The target was a DUF3277 family protein from Pseudomonadota.

Target sequence: MSAKTYAPGQVKIVMGAVALSGLAEDTFVTVAEIGEGITSVSGADGEVARSMSRDSRLRITVTLLQTSASNALLTAMHQADKASDGQGALPVAVTDLRGKSLHAADSAWIVKMPDAGYAAKSGNREWVIETGPSINVIGGNS

Starting antibody Fv, numbered sequentially along each chain: VH: QVQLQESGPGLVKPSETLSLTCTVSGFSDTFPDDHWVRQAPGKGLEWLGVIAFNVITEYNTPFTSRLTISVDTSKNQFSLKLSSVTAADTAVYYCAREEDNSLAHWGQGTLVTVSS VL: EIVLTQSPDFQSVTPKEKVTITCRASQSVVIALHWYQQKPDQSPKLLIKHATELMSGIPSRFSGSGSGTDFTLTINSLEAEDAATYYCQQVFLYPLTFGQGTKLEIK

Predicted starting complex, target first:
């Protein structure tokens, strides 16, 4: 059995038609569900009921180096979305090109401009993207 | 050394459906972005649409009601179907695979003529 | 939709001269713009991606510049094999769009 490989340089993040570059060194992307998919309650007699949610919205957080050219692209997308009275939703995806994980939505938007810190050393910019209905598949690597 | 090859009928009757397949070899990405572009004789390039990550499709505005792009990952193929064709749909049709946001790999193109 | 307007539509040029082709976008595409070359009866060939990045194998006489709405493709010393039609393409927002093309011919 050969070793299995995860290559962080093979993680692709796309917002609209644009693949993002200049990703931070540590955790540069996280994908989280906004809602809970399955919840439960216990009745007075101890019987348990489960509720299935159709909420598949994701919150995707992408951390870019402050020097990344992708900061300008995301800025322009956010500004265009605000100027279009809500018609600027874009597709989004996070994929592992050497794996089977896919996080994607036809409709997503940048929530706000990132905080911009400036220090003696180059820092990061954290972009928050929320989605509409999504595909959220976590798979392994080969 | 990604290679793309278009295939399908070169002649389609008006009002019928134009159907093309692109076979891709030499690439290992799990979730590629694959495009269709066409060029009417003597005219410029016209982007038709994309199937991204094997699941998300985007179509150029005039084609949203007539165009379907699909993928068959088991055959390394993606396809174009354009319904209700007219003579205006006569063009060379190219398939292309995106690399780093750009169309770096193109098929040789196939002429499709819409005629009675 | 983002409209790309190239200038000129056609240019007849002498070998070894400098050629400049412009592409103007109807709204900012930042640097999400590419240049393609198409010779007769051939598929388009990617020359420059992201406004300025020369593709491997493309002669250094080709260069690209610009950002936002105004972009330029430059051929510093035209060779005979550069006779072709050139297209810009924006990849900032769907639908993706091409410019109308600029045809270069040798005098």
């Amino acid at each position: 059995m050969s070793a299995k490989t995860y290559a962080p340089g093979q993680v692709k993040i796309v917002m609209g038609a644009v693949a993002l570059s200049g990703l931070a060194e540590d955790t540069f992307v996280t994908v989280a569900e906004i809602g809970e998919g399955i919840t439960s309650v216990s009745g007075a007699d101890g019987e348990v009921a489960r509720s299935m949610s159709r909420d598949s919205r994701l919150r995707i957080t992408v951390t870019l180096l402050q020097t990344s050219a992708s900061n300008a692209l995301l800025t322009a997308m956010h500004q265009a979305d605000k100027a279009s009275d809500g018609q600027g939703a874009l597709p989004v995806a996070v994929t592992d090109l050497r794996g089977k994980s896919l996080h994607a939505a036809d409709s997503a938007w940048i929530v706000k401009m990132p905080d911009a810190g400036y220090a003696a050393k180059s820092g990061n910019r954290e972009w928050v993207i929320e989605t509409g209905p999504s595909i959220n598949v976590i798979g392994g690597n080969s | 050394q990604v290679q793309l090859q278009e295939s399908g009928p070169g002649l389609v009757k008006p009002s019928e459906t134009l159907s093309l397949t692109c076979t891709v070899s030499g690439f290992s990405d799990t979730f590629p972005d694959d495009h269709w572009v066409r060029q009417a004789p003597g005219k410029g390039l016209e982007w038709l649409g994309v199937i991204a990550f094997n699941v998300i499709t985007e179509y150029n505005t005039p084609f949203t009601s007539r165009l379907t792009i699909s993928v068959d990952t088991s055959k390394n193929q993606f396809s174009l179907k354009l319904s209700s064709v007219t003579a205006a749909d006569t063009a060379v049709y190219y398939c292309a695979r995106e690399e780093d946001n750009s169309l770096a790999h193109w098929g040789q193109g196939t002429l499709v003529t819409v005629s009675s | 939709e983002i409209v790309l307007t190239q200038s000129p539509d056609f240019q007849s040029v002498t070998p070894k001269e400098k050629v400049t082709i412009t592409c103007r976008a109807s709204q900012s595409v930042v640097i999400a713009l590419h240049w393609y070359q198409q010779k007769p009866d051939q598929s388009p060939k990617l020359l420059i991606k992201h406004a300025t990045e020369l593709m491997s194998g493309i002669p250094s006489r080709f260069s690209g510049s610009g950002s936002g709405t105004d972009f330029t493709l430059t051929i510093n010393s035209l060779e005979a094999e550069d006779a072709a039609t050139y297209y810009c393409q924006q990849v900032f927002l769907y639908p993706l769009t091409f410019g109308q093309g600029t045809k270069l011919e040798i005098k």

All structures and binding outcomes described here were computed rather than measured.

## Variant 1

Changing heavy Glu58 to Arg was predicted to boost binding. In CDR-H2, glutamate had only grazed target Pro91. Arginine lay against that proline and formed a salt bridge with target Asp106 and a hydrogen bond to its backbone. A positive charge plausibly suited this acidic neighbour. Although heavy Thr30 lost a hydrogen bond, this became the current lead.

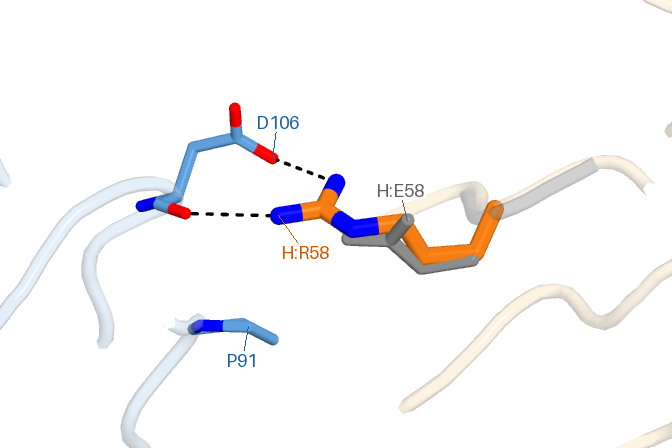
Heavy Glu58 to Arg beside target Pro91 and Asp106, with the old side chain gray, the new one orange and target residues blue. Here and below, any dashes link polar atoms that lie close in one sampled model; some don't hold up in repeat predictions, and the text doesn't count them.

## Variant 2

With heavy Ile56 to Thr and light Ile31 to Pro, the antibody was predicted to bind more weakly than the current lead. Heavy Ile56 had rested on target Pro91, and light Ile31 had brushed target Ala69 and Leu73. Neither replacement held a steady contact, and the antibody shifted. Either change could have been responsible.

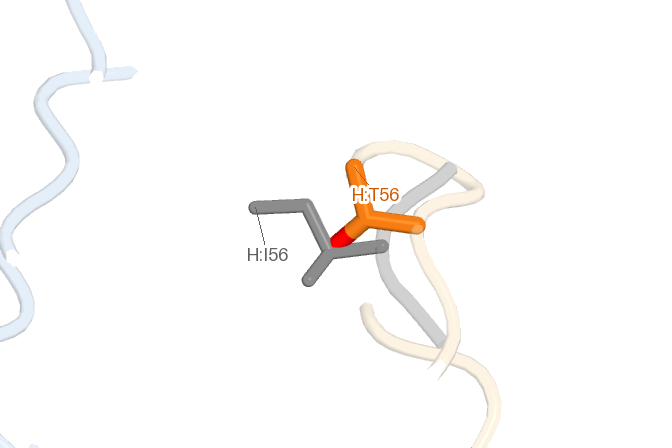
Heavy Ile56 to Thr, with the old antibody overlaid on the new pose.

## Variant 3

Heavy Phe53 to Val and light Tyr94 to Leu together were predicted to diminish binding. The phenylalanine had spanned Lys12, Val14, Ala93, Thr95 and Leu102 on the target's strands; valine reached only Ala93 and Leu102. Light Leu94 kept target Pro91 but lost Ala17. The smaller side chains probably buried less surface than the rings had.

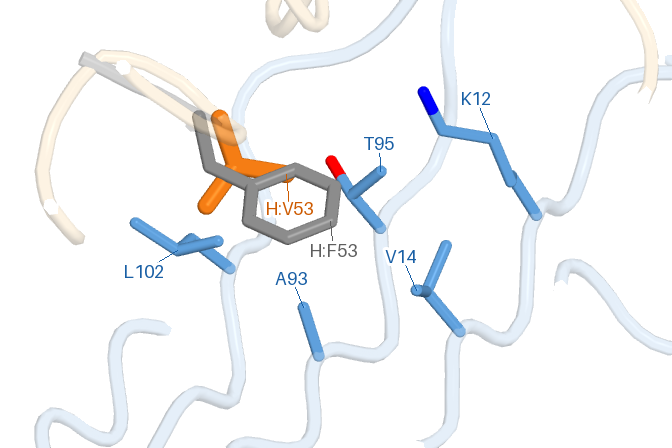
Heavy Phe53 to Val among target Lys12, Val14, Ala93, Thr95 and Leu102.

## Variant 4

Combining heavy Asp33 to Gln with heavy Ile56 to Arg made the antibody less likely to bind, by the model. Position 33 lost its salt bridge to target Lys12. Arg56 left target Pro91 for Ala104 and a salt bridge with Asp106, while CDR-H1 lost contacts with target Gly99 through Ser101. The new charge pair apparently did not make up for the losses.

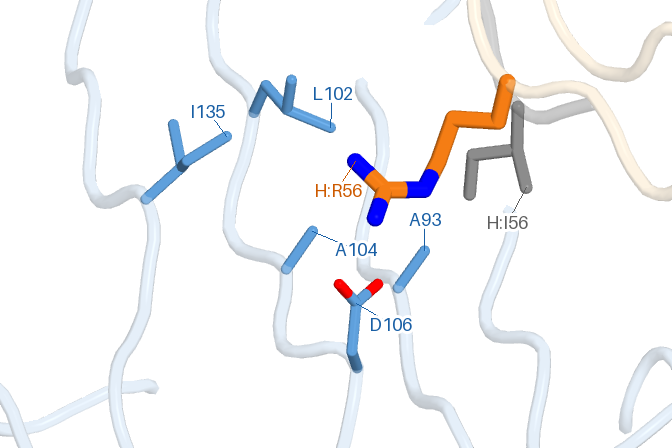
Heavy Ile56 to Arg near target Ala104 and Asp106, with the old antibody overlaid on the new pose.

## Variant 5

Light Phe92 to Met was predicted to weaken binding. The CDR-L3 ring had covered Leu73, Ala76 and Met77 on a target helix. Methionine kept the last two but lost Leu73, and heavy Phe53 lost target Leu102. This suggested that shape mattered here as well as hydrophobicity.

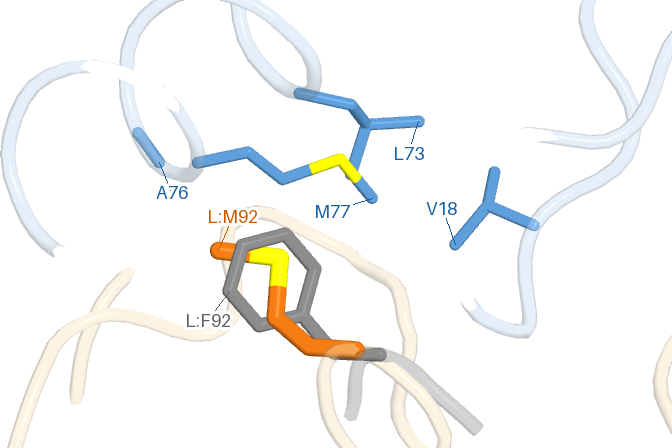
Light Phe92 to Met beside target Val18, Leu73, Ala76 and Met77.

## Variant 6

The variant carrying heavy Asp33 to Ile and light Ile31 to Phe was predicted to bind more tightly, and became the current lead. In CDR-L1, phenylalanine settled against target Ala69 and Leu73, which isoleucine had only skimmed. Heavy Ile33 made no steady contact, so the salt bridge to target Lys12 seemed dispensable. Fuller helix packing may have helped, but the two effects could not be separated.

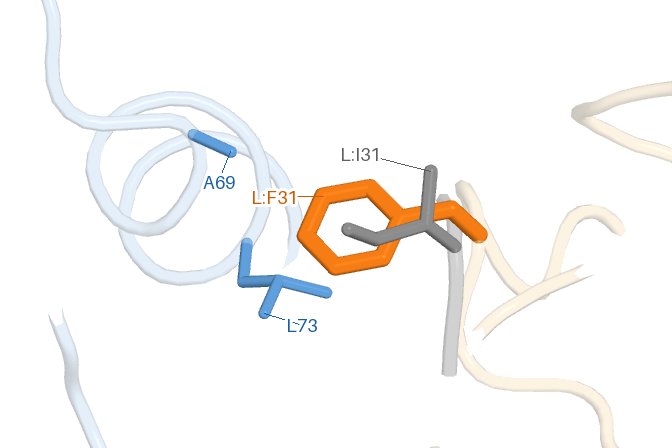
Light Ile31 to Phe beside target Ala69 and Leu73.

## Variant 7

Heavy Phe53 to Ser with heavy Asn101 to Val left the antibody far less likely to bind, by the model. Phe53 had covered the target's strands, while Asn101 in CDR-H3 had touched target Val18 and hydrogen-bonded to the Ala19 backbone. The variant could not be placed reliably, so its contacts were unknown. Losing both a broad ring and a polar amide was a plausible cause.

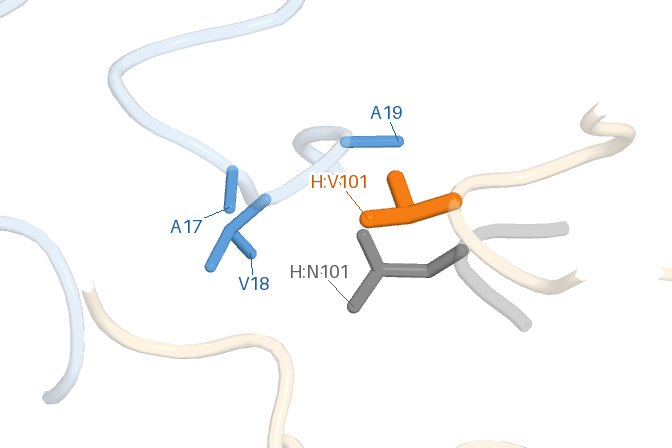
Heavy Asn101 to Val with target Ala17, Val18 and Ala19.

## Variant 8

Heavy Ile56 to Tyr and light Ala32 to Tyr were predicted to diminish binding greatly. Heavy Tyr56 met target Ala93 instead of Pro91, and light Tyr32 pressed on target Val18 and Leu73, where alanine had scarcely reached Leu73. The antibody shifted, and heavy Phe31 left target Lys100 through Leu102 for other partners. The added bulk may not have fitted the earlier arrangement.

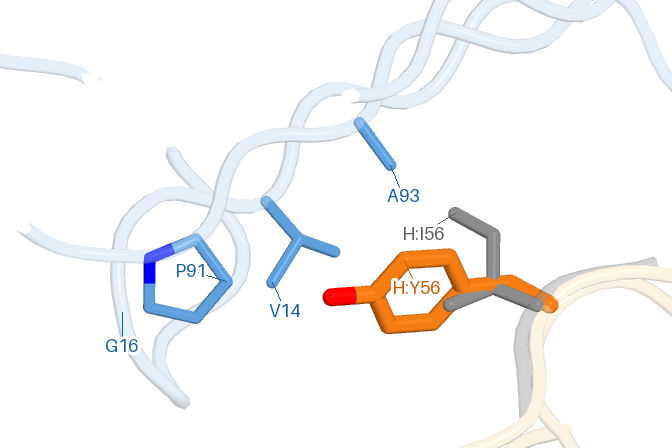
Heavy Ile56 to Tyr near target Pro91 and Ala93, with the old antibody overlaid on the new pose.

## Variant 9

After heavy Phe31 to Ile, the antibody was predicted to bind more weakly. The CDR-H1 ring had lain along target Lys100, Ser101 and Leu102, whereas isoleucine made only glancing contact with Thr95 and Leu97. The shorter, branched side chain probably lacked the reach.

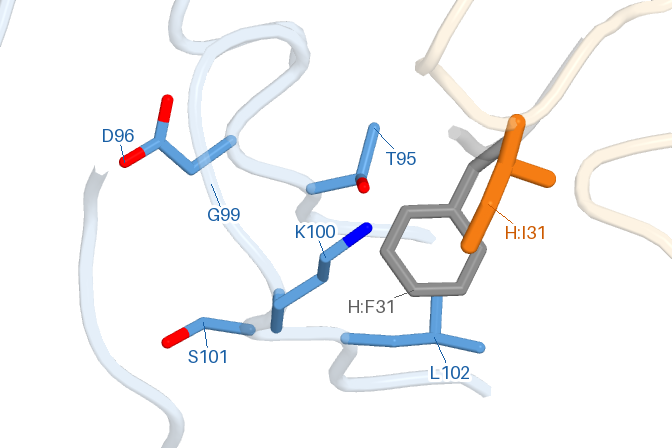
Heavy Phe31 to Ile near target Thr95, Lys100, Ser101 and Leu102.

## Variant 10

Light Phe92 to Lys was predicted to diminish binding sharply. Close packing against target Leu73, Ala76 and Met77 gave way to marginal contacts. This nonpolar patch probably offered nothing to offset the cost of drawing a charged group out of water.

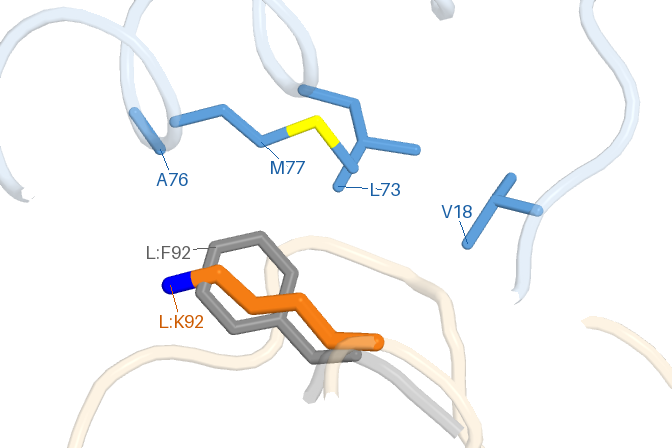
Light Phe92 to Lys beside target Val18, Leu73, Ala76 and Met77.

## Variant 11

Light Val91 to His with light Phe92 to Leu made the antibody more likely to bind, by the model, and both entered the current lead. Histidine sat against target Ala17, which valine had only brushed. Leucine lost target Ala76 but held Met77 and, unlike methionine, Leu73. Elsewhere, heavy Val55 gained target Leu102, and heavy Phe31 traded its partners for target Leu97. Neither change could be credited alone.

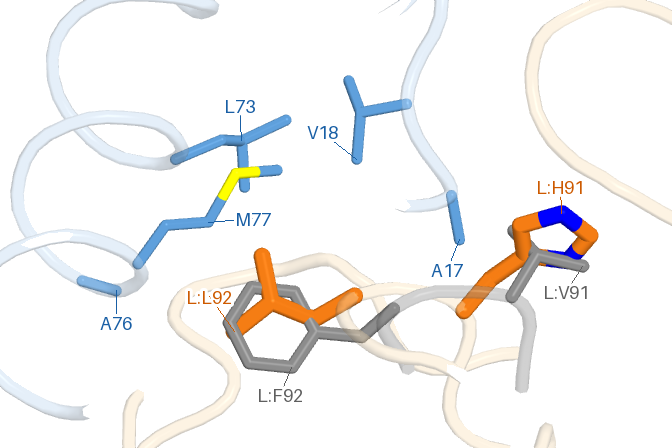
Light Val91 to His and Phe92 to Leu near target Ala17, Leu73 and Met77.

## Variant 12

With light Leu92 to Val and light Leu93 to Ile, binding was predicted to be weaker. Position 92 loosened its hold on target Leu73 and Met77, and position 93 lost target Leu90. Both replacements branch closer to the backbone than leucine, which may have kept them from filling the same space.

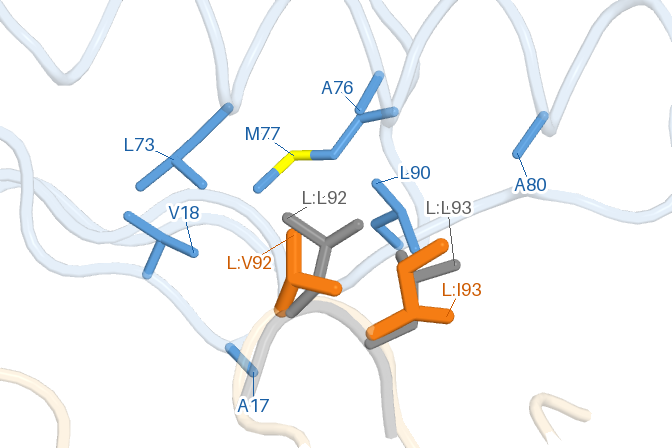
Light Leu92 to Val and Leu93 to Ile near target Leu73, Met77 and Leu90.

## Variant 13

Heavy Arg58 to Ser and light Ser28 to Asp left predicted binding about unchanged, and the current lead stayed. By now Arg58 showed no salt bridge, only packing with target Pro91 and a hydrogen bond to the Asp106 backbone. Serine lost both. Light position 28 grazed target Ala76 either way, while light Leu92 gained a backbone hydrogen bond with target Ala17. That bond may have compensated, or arginine may have mattered less in this setting.

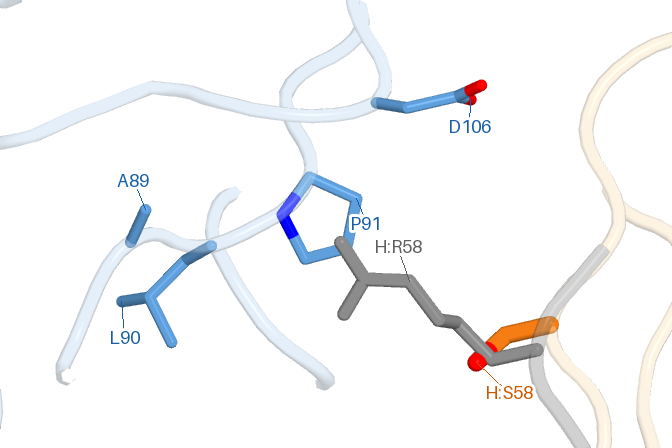
Heavy Arg58 to Ser near target Pro91 and Asp106.

## Variant 14

Light Leu93 to Asp made binding less likely, by the model. Both side chains lay against target Leu90, so the contacts alone did not explain this. Placing a negative charge against a hydrophobic residue was a possible cost.

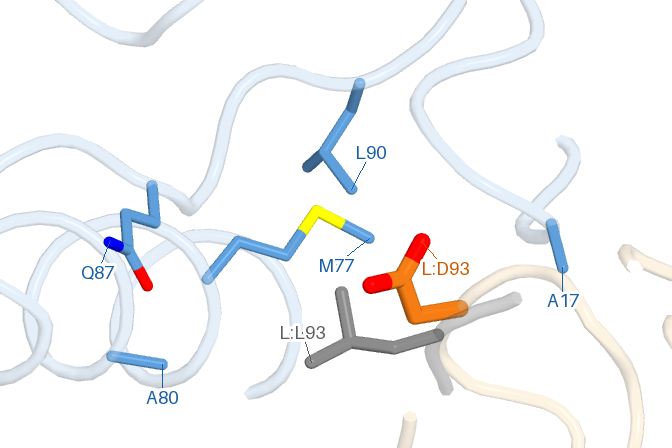
Light Leu93 to Asp near target Ala17, Ala80 and Leu90.

## Variant 15

The pairing of heavy Phe31 to Tyr and heavy Arg58 to Phe was predicted to diminish binding. Tyr31 exchanged target Leu97 for Thr95, Leu102 and a hydrogen bond to the Lys100 backbone, while heavy Val55 lost target Leu102. Phe58 hardly reached target Pro91 and lost the bond to Asp106. Since serine had been tolerated at 58, losing arginine was probably not the whole explanation.

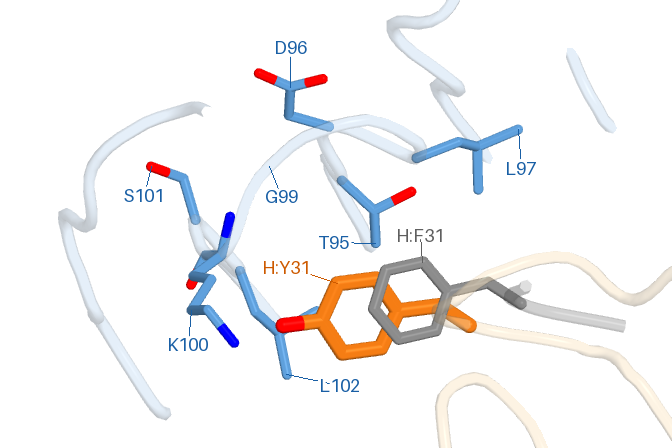
Heavy Phe31 to Tyr near target Thr95, Leu97, Lys100 and Leu102.

## Variant 16

Light Phe31 to Leu was predicted to bind about as tightly as the current lead, which was retained. Leucine lost target Ala69 and only skimmed Leu73, while heavy Phe53 gained target Leu97. The ring thus seemed inessential, a caution against crediting it alone for variant 6.

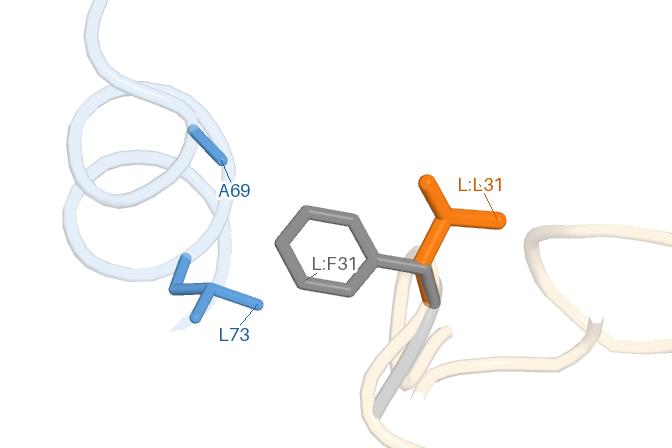
Light Phe31 to Leu beside target Ala69 and Leu73.

## The overall picture

The best design was variant 11, predicted to bind far more tightly than the start. It carried heavy Asp33 to Ile and Glu58 to Arg, with light Ile31 to Phe, Val91 to His and Phe92 to Leu.

Final sequence: VH: QVQLQESGPGLVKPSETLSLTCTVSGFSDTFPIDHWVRQAPGKGLEWLGVIAFNVITRYNTPFTSRLTISVDTSKNQFSLKLSSVTAADTAVYYCAREEDNSLAHWGQGTLVTVSS VL: EIVLTQSPDFQSVTPKEKVTITCRASQSVVFALHWYQQKPDQSPKLLIKHATELMSGIPSRFSGSGSGTDFTLTINSLEAEDAATYYCQQHLLYPLTFGQGTKLEIK

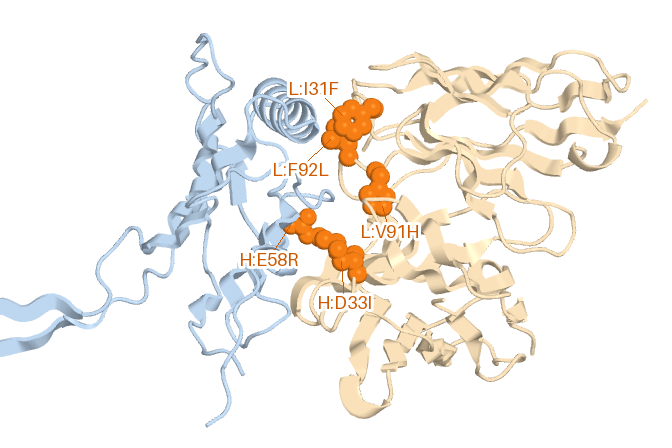
The final complex, with the target pale blue, the antibody pale orange and side chains that differ from the start as orange spheres.

The predictions favored a largely hydrophobic interface with a few hydrogen bonds to the target's backbone. Over the strands and adjoining loops, that meant phenylalanine at heavy 31 and 53, and compact nonpolar residues at heavy 55 and 56. Heavy 58 did better as arginine than glutamate, though serine was tolerated in one pairing. Heavy Asn101, light His91 and light Tyr94 held the target loop from Gly16 to Ala19, but none was tested alone.

Along the target helix, the favored designs had nonpolar residues at light 30 and 31, and leucine or phenylalanine at light 92 to reach both Leu73 and Met77. Light Leu93 covered target Leu90. The predictions disfavored lysine or methionine at light 92, aspartate at light 93 and isoleucine at heavy 31. Paired changes also argued, less directly, against shrinking heavy Phe53, replacing heavy Ile56 or adding bulk at light 32.